Substitutions in an antibody Fv against a Micromonospora cytoplasmic protein

The target is a cytoplasmic protein from Micromonospora, or possibly one domain of it. Its site combines a helical surface with neighbouring strands and loops.

Target sequence: MATFDEWLTAYDVVYRALPATSDLACPNCGHRTLRIVFTARPAAAEGYVSFWCDTCLEGIYVSRAPVPPGVTARSTDEPSEERNRGIPDYRLVT

Starting Fv: VH: QVQLVQSGAEVKKPGASVKVSCKASGYTFTFYDINWMRQAPGQGLEWMGWIYTLSGTPTYADKFQGRVTFTLDTSISTAYMELSRLRSDDTAVYYCARQGRFSHRYLAYWGQGTLVTVSS VL: DVVMTQSPLSLPVTLGQPASISCRSSQSALDALGDTELHWYLQKPGQSPQLLIYLASNRASGVPDRFSGSGSGTDFTLKISRVEAEDVGVYYCMQATVSTDTFGQGTKLEIK

Predicted starting complex, target first:
Amino acid sequence: MATFDEWLTAYDVVYRALPATSDLACPNCGHRTLRIVFTARPAAAEGYVSFWCDTCLEGIYVSRAPVPPGVTARSTDEPSEERNRGIPDYRLVT
Amino acid sequence: QVQLVQSGAEVKKPGASVKVSCKASGYTFTFYDINWMRQAPGQGLEWMGWIYTLSGTPTYADKFQGRVTFTLDTSISTAYMELSRLRSDDTAVYYCARQGRFSHRYLAYWGQGTLVTVSS
Amino acid sequence: DVVMTQSPLSLPVTLGQPASISCRSSQSALDALGDTELHWYLQKPGQSPQLLIYLASNRASGVPDRFSGSGSGTDFTLKISRVEAEDVGVYYCMQATVSTDTFGQGTKLEIK
């Protein structure tokens, strides 16, 4: 099972490449289905990040990160169903 | 054994600048963020801002905007805070602290503090 | 900006007696992830601050169980069930819900 630090290593690679897509293997299952979503307050330059694998449904949250140029963040002002659209109920690695 | 070790005390004149270092060890530096606080003698803690260590993107408290600069040297796991145009009321102990990225934004590890004295 | 207000600012306590410190936030400390980003620190005389309670109610590593935190939304309380001499210092609450962090003014706990 991938550790939190292994998930952070994967996150760092994906984050640094944004807004370009990354074809990185999931640190847990090896499938290339990592997903990343930023959610921020409308006026804020930073938000929290949902980062998970669509295959094994494991992932992390990053509680505060600057939103990179060219990346569209979802709004915390929207209802939770809109903010969480397409984000499965994945298991948080801790 | 996470450790943050700050540079030594400084005595400065008004109008000068000071640069305080915070060297991190015992963890992967870019996995956690660095916050800066200060505490004037006999006063409470005051947040100055933070830096996202992965990108080097700083956020400054409004009070310090324009006078403070946060930088990094990731090759030596070190964060820096530079405060310019010093005034006597900038006399304080300056702290760095590591902020968690996933497990929320509490400050579990603090540097030992750096006393900066600004006097004529 | 979020304003954090602590009460009382000075707290003299008899050894072995309970102590209670209030912290009020000008806006909810509940973040968009559903976590309460309200944390408590103790600064003992001559030392750096140390984490005491995180996420309103969780004790940091090595913190005795006589310390407890409670509250939600905007109103938070730190309690010490029986004050010991080593508990002397200044207690700070801090919110980290938004892009800026804010400390309360501090509560100086001292033995009378």

Structures and changes in binding all come from computation, and none is measured at the bench. Binder residues are marked HC (heavy chain) or LC (light chain), and unmarked residues belong to the target. Numbering is sequential along each chain and follows no antibody scheme. Each variant is compared with the parent sequence, the best design up to that point.

With HC Tyr52 to Leu in place in CDR-H2, the binder is predicted to fall far below the parent sequence. The tyrosine hydrogen-bonds to Tyr11 and lies against Tyr15, Ala65 and Pro66. The variant cannot be placed reliably on the target, so its contacts are unknown, but leucine lacks both the hydroxyl and the flat ring that probably anchor this loop.

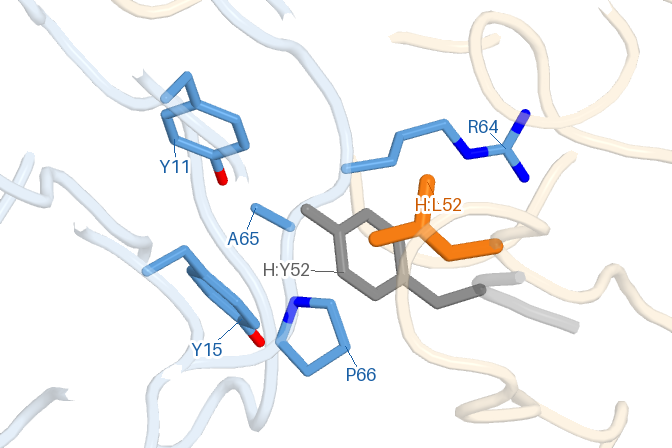
HC Tyr52 (gray) to Leu (orange), with target Tyr11, Tyr15, Ala65 and Pro66 in blue. In every panel, a dashed line is a polar contact in that particular model; the discussion ignores those that don't recur across predictions.

The predicted outcome of HC Gln99 to Leu, in CDR-H3, is better engagement of the target. Glutamine hydrogen-bonds to Arg64, whereas leucine only grazes Ser63. Nearby, HC Phe102 gains contact with Leu8 and Val62 and a backbone-to-backbone hydrogen bond with Ser63. A better-seated loop may outweigh the losses, which include the HC Arg105 bond to the Ser63 backbone and the LC Val98 contact with Arg41. The substitution is carried forward.

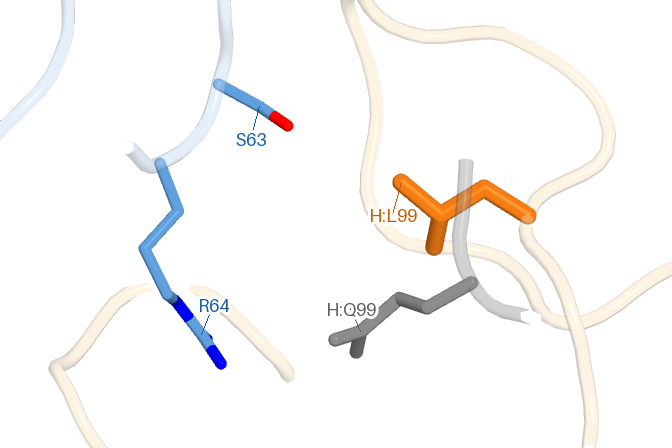
HC Gln99 to Leu, with target Ser63 and Arg64.

LC Ser99 to Asn, in CDR-L3, renders the modelled binder stickier toward the target. Both side chains hydrogen-bond to Arg41 and Glu46, but now HC Trp50 also meets Glu46 and HC Thr59 hydrogen-bonds to it. The longer amide may hold the glutamate where the heavy chain can reach it. This variant becomes the parent sequence.

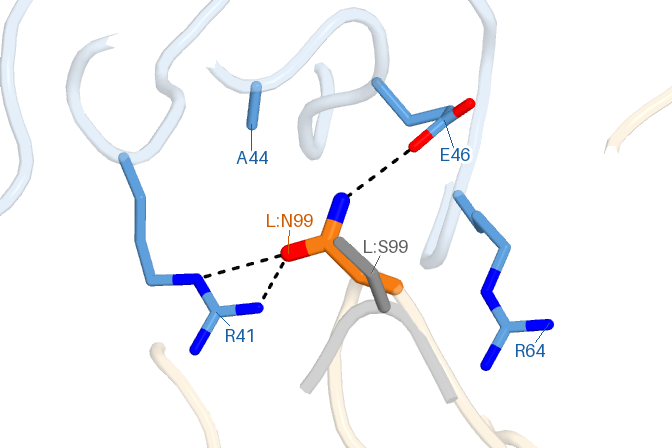
LC Ser99 to Asn, with target Arg41, Ala44, Glu46 and Arg64.

With HC Leu54 to Phe in CDR-H2, the binder is expected to underperform the parent sequence. Leucine rests against the helical residues Asp12, Tyr15 and Arg16. Phenylalanine contacts Tyr11 and Asp12 and bonds to Arg16 through its backbone, while HC Phe31 loses Asp12. The ring seems to fit this helix less well, and leucine stays.

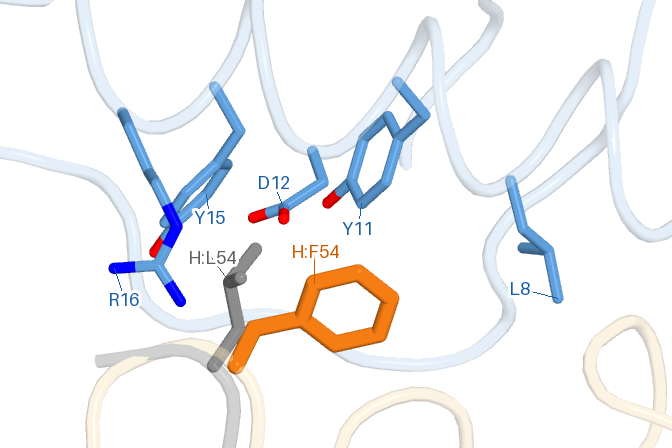
HC Leu54 to Phe, with target Tyr11, Asp12, Tyr15 and Arg16.

The computed outcome of LC Ala32 to Leu, in CDR-L1, is a loss of engagement. Alanine touches Tyr48 and Tyr61, and leucine keeps Tyr48 but exchanges Tyr61 for Thr39. New LC Val98 contacts with Glu46 and Tyr48 do not compensate. A methyl group probably sits more easily beside the tyrosines, and alanine is retained.

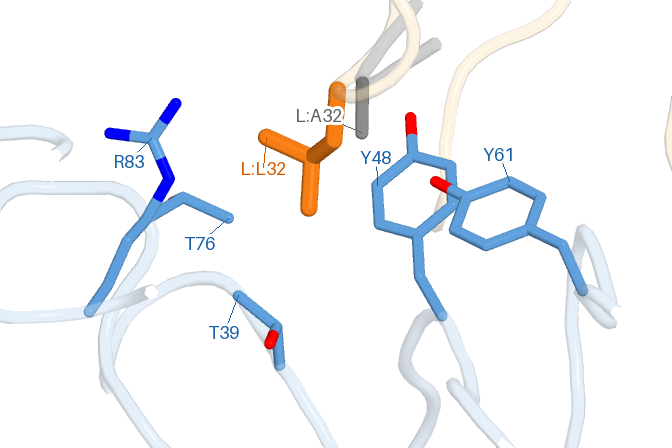
LC Ala32 to Leu, with target Thr39, Tyr48 and Tyr61.

HC Phe102 to His, in CDR-H3, is predicted to make the binder stickier. Histidine keeps the contacts with Phe4, Leu8 and Val62 and the backbone hydrogen bonds to Ser63, but gives up Ile60 and Tyr61. No new contact explains the gain, though a smaller ring may crowd the site less. Histidine enters the parent sequence.

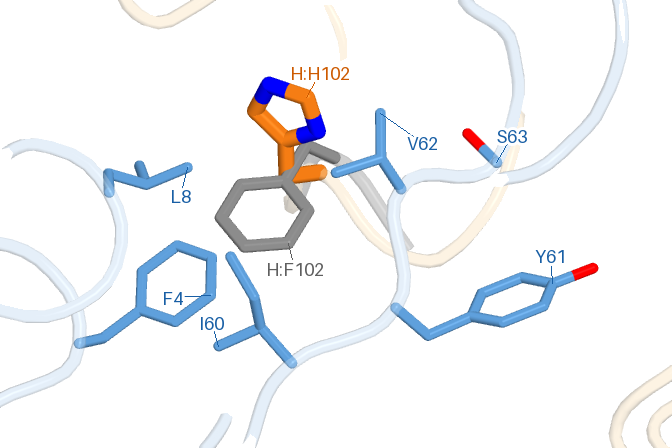
HC Phe102 to His, with target Phe4, Leu8 and Ile60 through Ser63.

With HC Leu54 to His in place, predicted binding trails that of the parent sequence. Like phenylalanine, histidine leaves Tyr15, lies against Tyr11 and Asp12, and bonds to Arg16 through its backbone. HC His102 gains a hydrogen bond to the Tyr61 backbone, but that is not enough. Branched, aliphatic leucine appears to suit this surface better than either ring, and it remains.

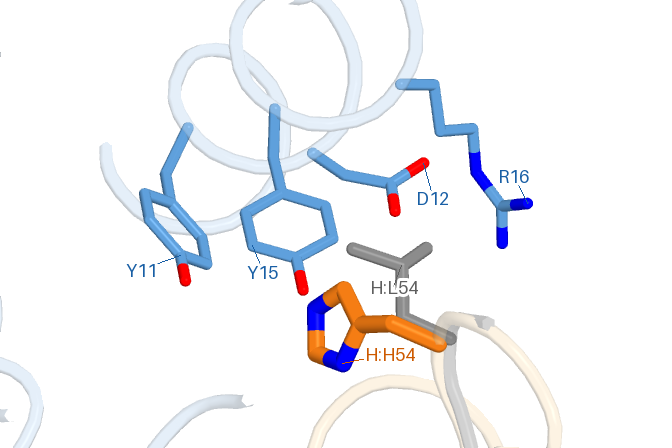
HC Leu54 to His, with target Tyr11, Asp12, Tyr15 and Arg16.

The modelled outcome of HC Ser103 to Ala, in CDR-H3, is essentially no change. Serine contacts Tyr61, while alanine only brushes Tyr61 and Ser63, and HC His102 loses Val62. The hydroxyl seems to contribute little, and the parent sequence stands.

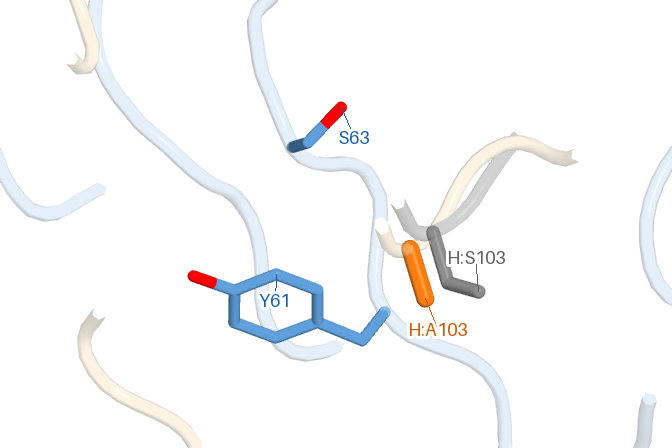
HC Ser103 to Ala, with target Tyr61 and Ser63.

HC Thr59 to Asn, in CDR-H2, leaves the modelled binder about as sticky as before. In the current parent sequence threonine only skims Glu46, and asparagine does the same. Exchanging small polar groups at the rim probably matters little, and threonine is kept.

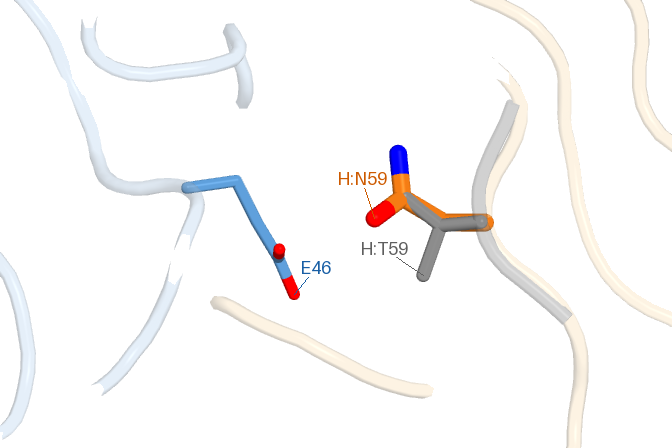
HC Thr59 to Asn, with target Glu46.

With HC Thr59 to Tyr in place, the binder is predicted to roughly match the parent sequence. Tyrosine reaches much further than threonine, contacting Ala45, Glu46 and Pro66 and hydrogen-bonding to the Ala45 backbone. HC Trp50 loses Pro66, however, so gains and losses may cancel. The substitution is not adopted.

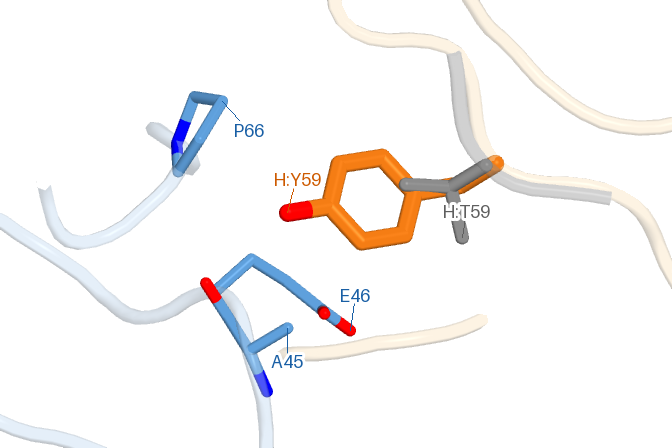
HC Thr59 to Tyr, with target Ala45, Glu46 and Pro66.

The computed outcome of HC His102 to Val is an improvement in engagement. Valine lets go of Leu8 and Val62 but retains Phe4 and the backbone hydrogen bonds to Ser63. The contacts alone do not explain this. Valine is compact and favors an extended backbone, which may support the pairing with Ser63. It is carried forward.

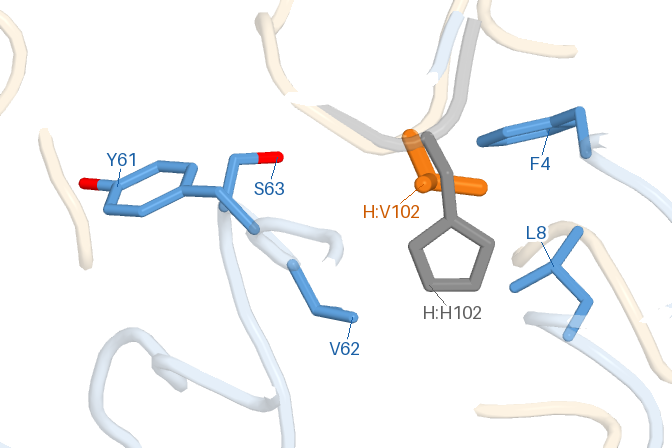
HC His102 to Val, with target Phe4, Leu8, Val62 and Ser63.

LC Thr100 to Asn, in CDR-L3, is expected to make the binder neither noticeably more nor less sticky. Either residue hydrogen-bonds to Arg64 through its own backbone, so the side chain probably has little influence. Threonine stays.

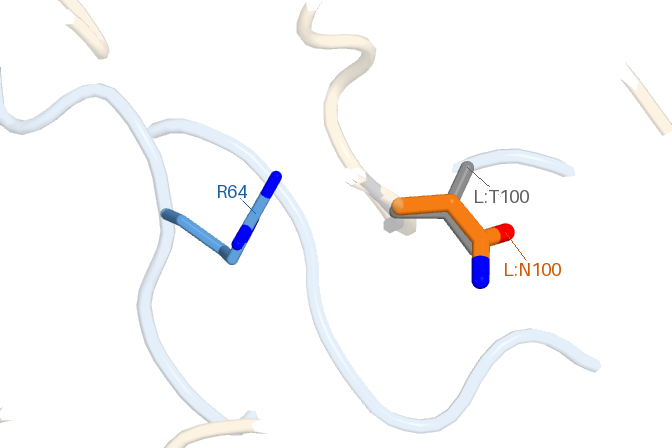
LC Thr100 to Asn, with target Arg64.

With HC Val102 to Tyr in place, the modelled binder underperforms the parent sequence. Tyrosine keeps Phe4 and the Ser63 bonds and recovers Leu8 and Val62. HC Thr59 gains contact and a hydrogen bond with Glu46, while LC Asn99 no longer lies against that residue. Together with phenylalanine and histidine, this suggests that bulk here costs more than the added contact returns. Valine is retained.

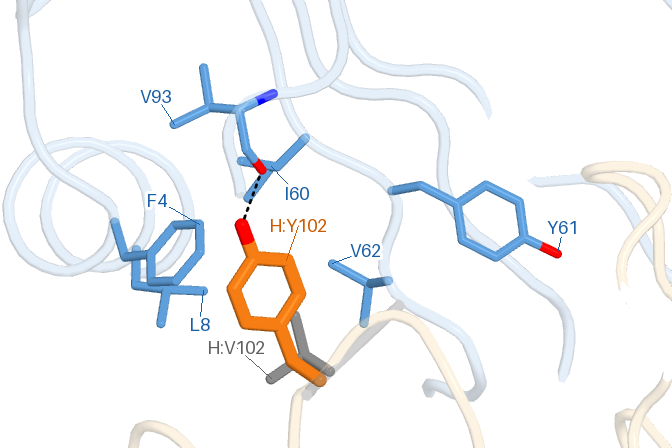
HC Val102 to Tyr, with target Phe4, Leu8, Tyr61 and Val62.

The predicted outcome of HC Arg105 to Thr, in CDR-H3, is weaker engagement. Arginine hydrogen-bonds to Ser63 and runs along Ser63 and Arg64, despite sharing the latter's positive charge. Threonine hardly reaches Ser63. HC Trp50 also loses Glu46 and Pro66, and LC Asn99 loses its bond to the Glu46 backbone. New hydrogen bonds from HC Thr59 to Glu46 and from the HC His104 backbone to Ser63 apparently cannot replace arginine's reach, and the variant is dropped.

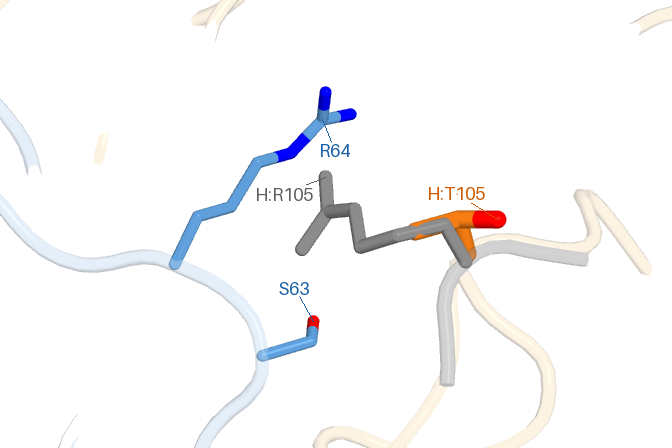
HC Arg105 to Thr, with target Ser63 and Arg64.

LC Asp101 to Tyr, in CDR-L3, renders the binder less sticky in the prediction. Aspartate forms a salt bridge with Arg64, whereas tyrosine merely leans on it. Among other shifts, HC Asn35 gains a hydrogen bond to Arg64 and LC Ala32 loses Tyr61. Neutral partners are probably a poor replacement for the charge pair, and aspartate stays.

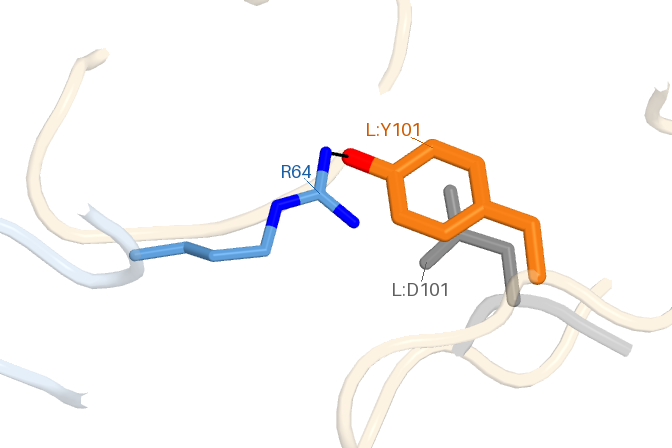
LC Asp101 to Tyr, with target Arg64.

With LC Thr100 to Glu in place, computed binding is about level with the parent sequence. The backbone hydrogen bond to Arg64 persists, and the new carboxylate forms no salt bridge. A negative charge near Arg64 seems to help only when positioned to pair with it. The parent sequence is unchanged.

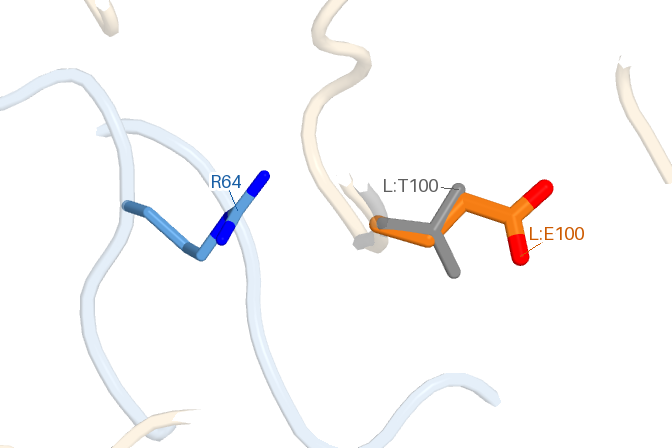
LC Thr100 to Glu, with target Arg64.

The modelled outcome of HC Arg105 to Gln is a loss of engagement. Glutamine removes the like-charge pairing, stays against Arg64 and hydrogen-bonds to both Ser63 and Arg64. Elsewhere HC Thr59 engages Glu46, but LC Val98 loses Tyr48, and LC Asn99 loses its close fit with Glu46 and its bond to that backbone. As with threonine, the cost may lie in disturbing the surrounding interface. Arginine is kept.

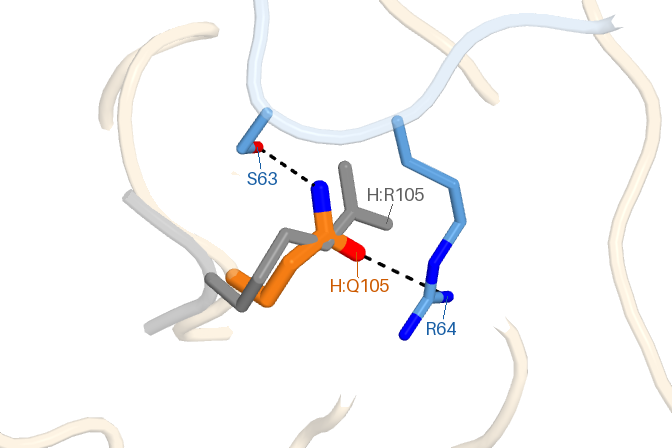
HC Arg105 to Gln, with target Ser63 and Arg64.

The best design overall carries HC Gln99 to Leu, HC Phe102 to Val and LC Ser99 to Asn. It is predicted to bind far better than the starting Fv, and its interface is modelled with confidence.

Final Fv: VH: QVQLVQSGAEVKKPGASVKVSCKASGYTFTFYDINWMRQAPGQGLEWMGWIYTLSGTPTYADKFQGRVTFTLDTSISTAYMELSRLRSDDTAVYYCARLGRVSHRYLAYWGQGTLVTVSS VL: DVVMTQSPLSLPVTLGQPASISCRSSQSALDALGDTELHWYLQKPGQSPQLLIYLASNRASGVPDRFSGSGSGTDFTLKISRVEAEDVGVYYCMQATVNTDTFGQGTKLEIK

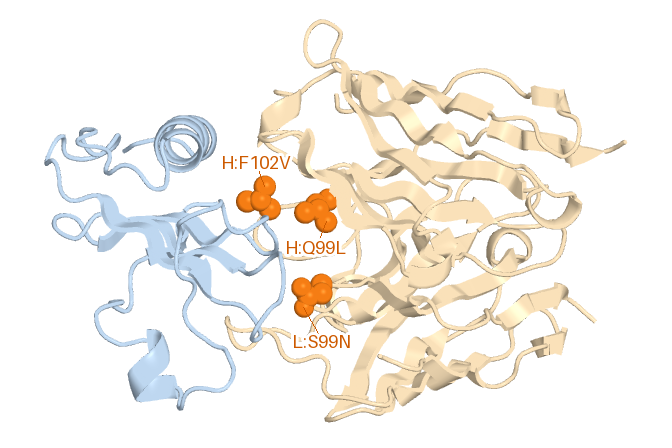
The final complex, with the target in pale blue, the binder in pale orange and the side chains that differ from the start as orange spheres.

The predictions favor a binder that surrounds Ser63 and Arg64. They prefer a salt-bridging aspartate at LC position 101 and a long arginine at HC position 105, with the backbone of LC Thr97, LC Val98 and LC Thr100 also bonding to Arg64. HC position 102 does best with a compact valine that touches Phe4 while its backbone pairs with Ser63. Leucine is preferred to glutamine at HC position 99, and asparagine to serine at LC position 99, facing Arg41 and Glu46.

Along the helical surface, the predictions favor tyrosine at HC position 52 and aliphatic leucine at HC position 54. The aromatic HC Phe31 and HC Trp50 also make broad contact with the target, though neither is varied here. LC position 32 is better left small beside Tyr48 and Tyr61, while HC positions 59 and 103 and LC position 100 tolerate the substitutions tried without benefit. The changes to avoid, by these predictions, are rings at HC positions 54 and 102, added bulk at LC position 32, and removal of HC Tyr52, HC Arg105 or LC Asp101.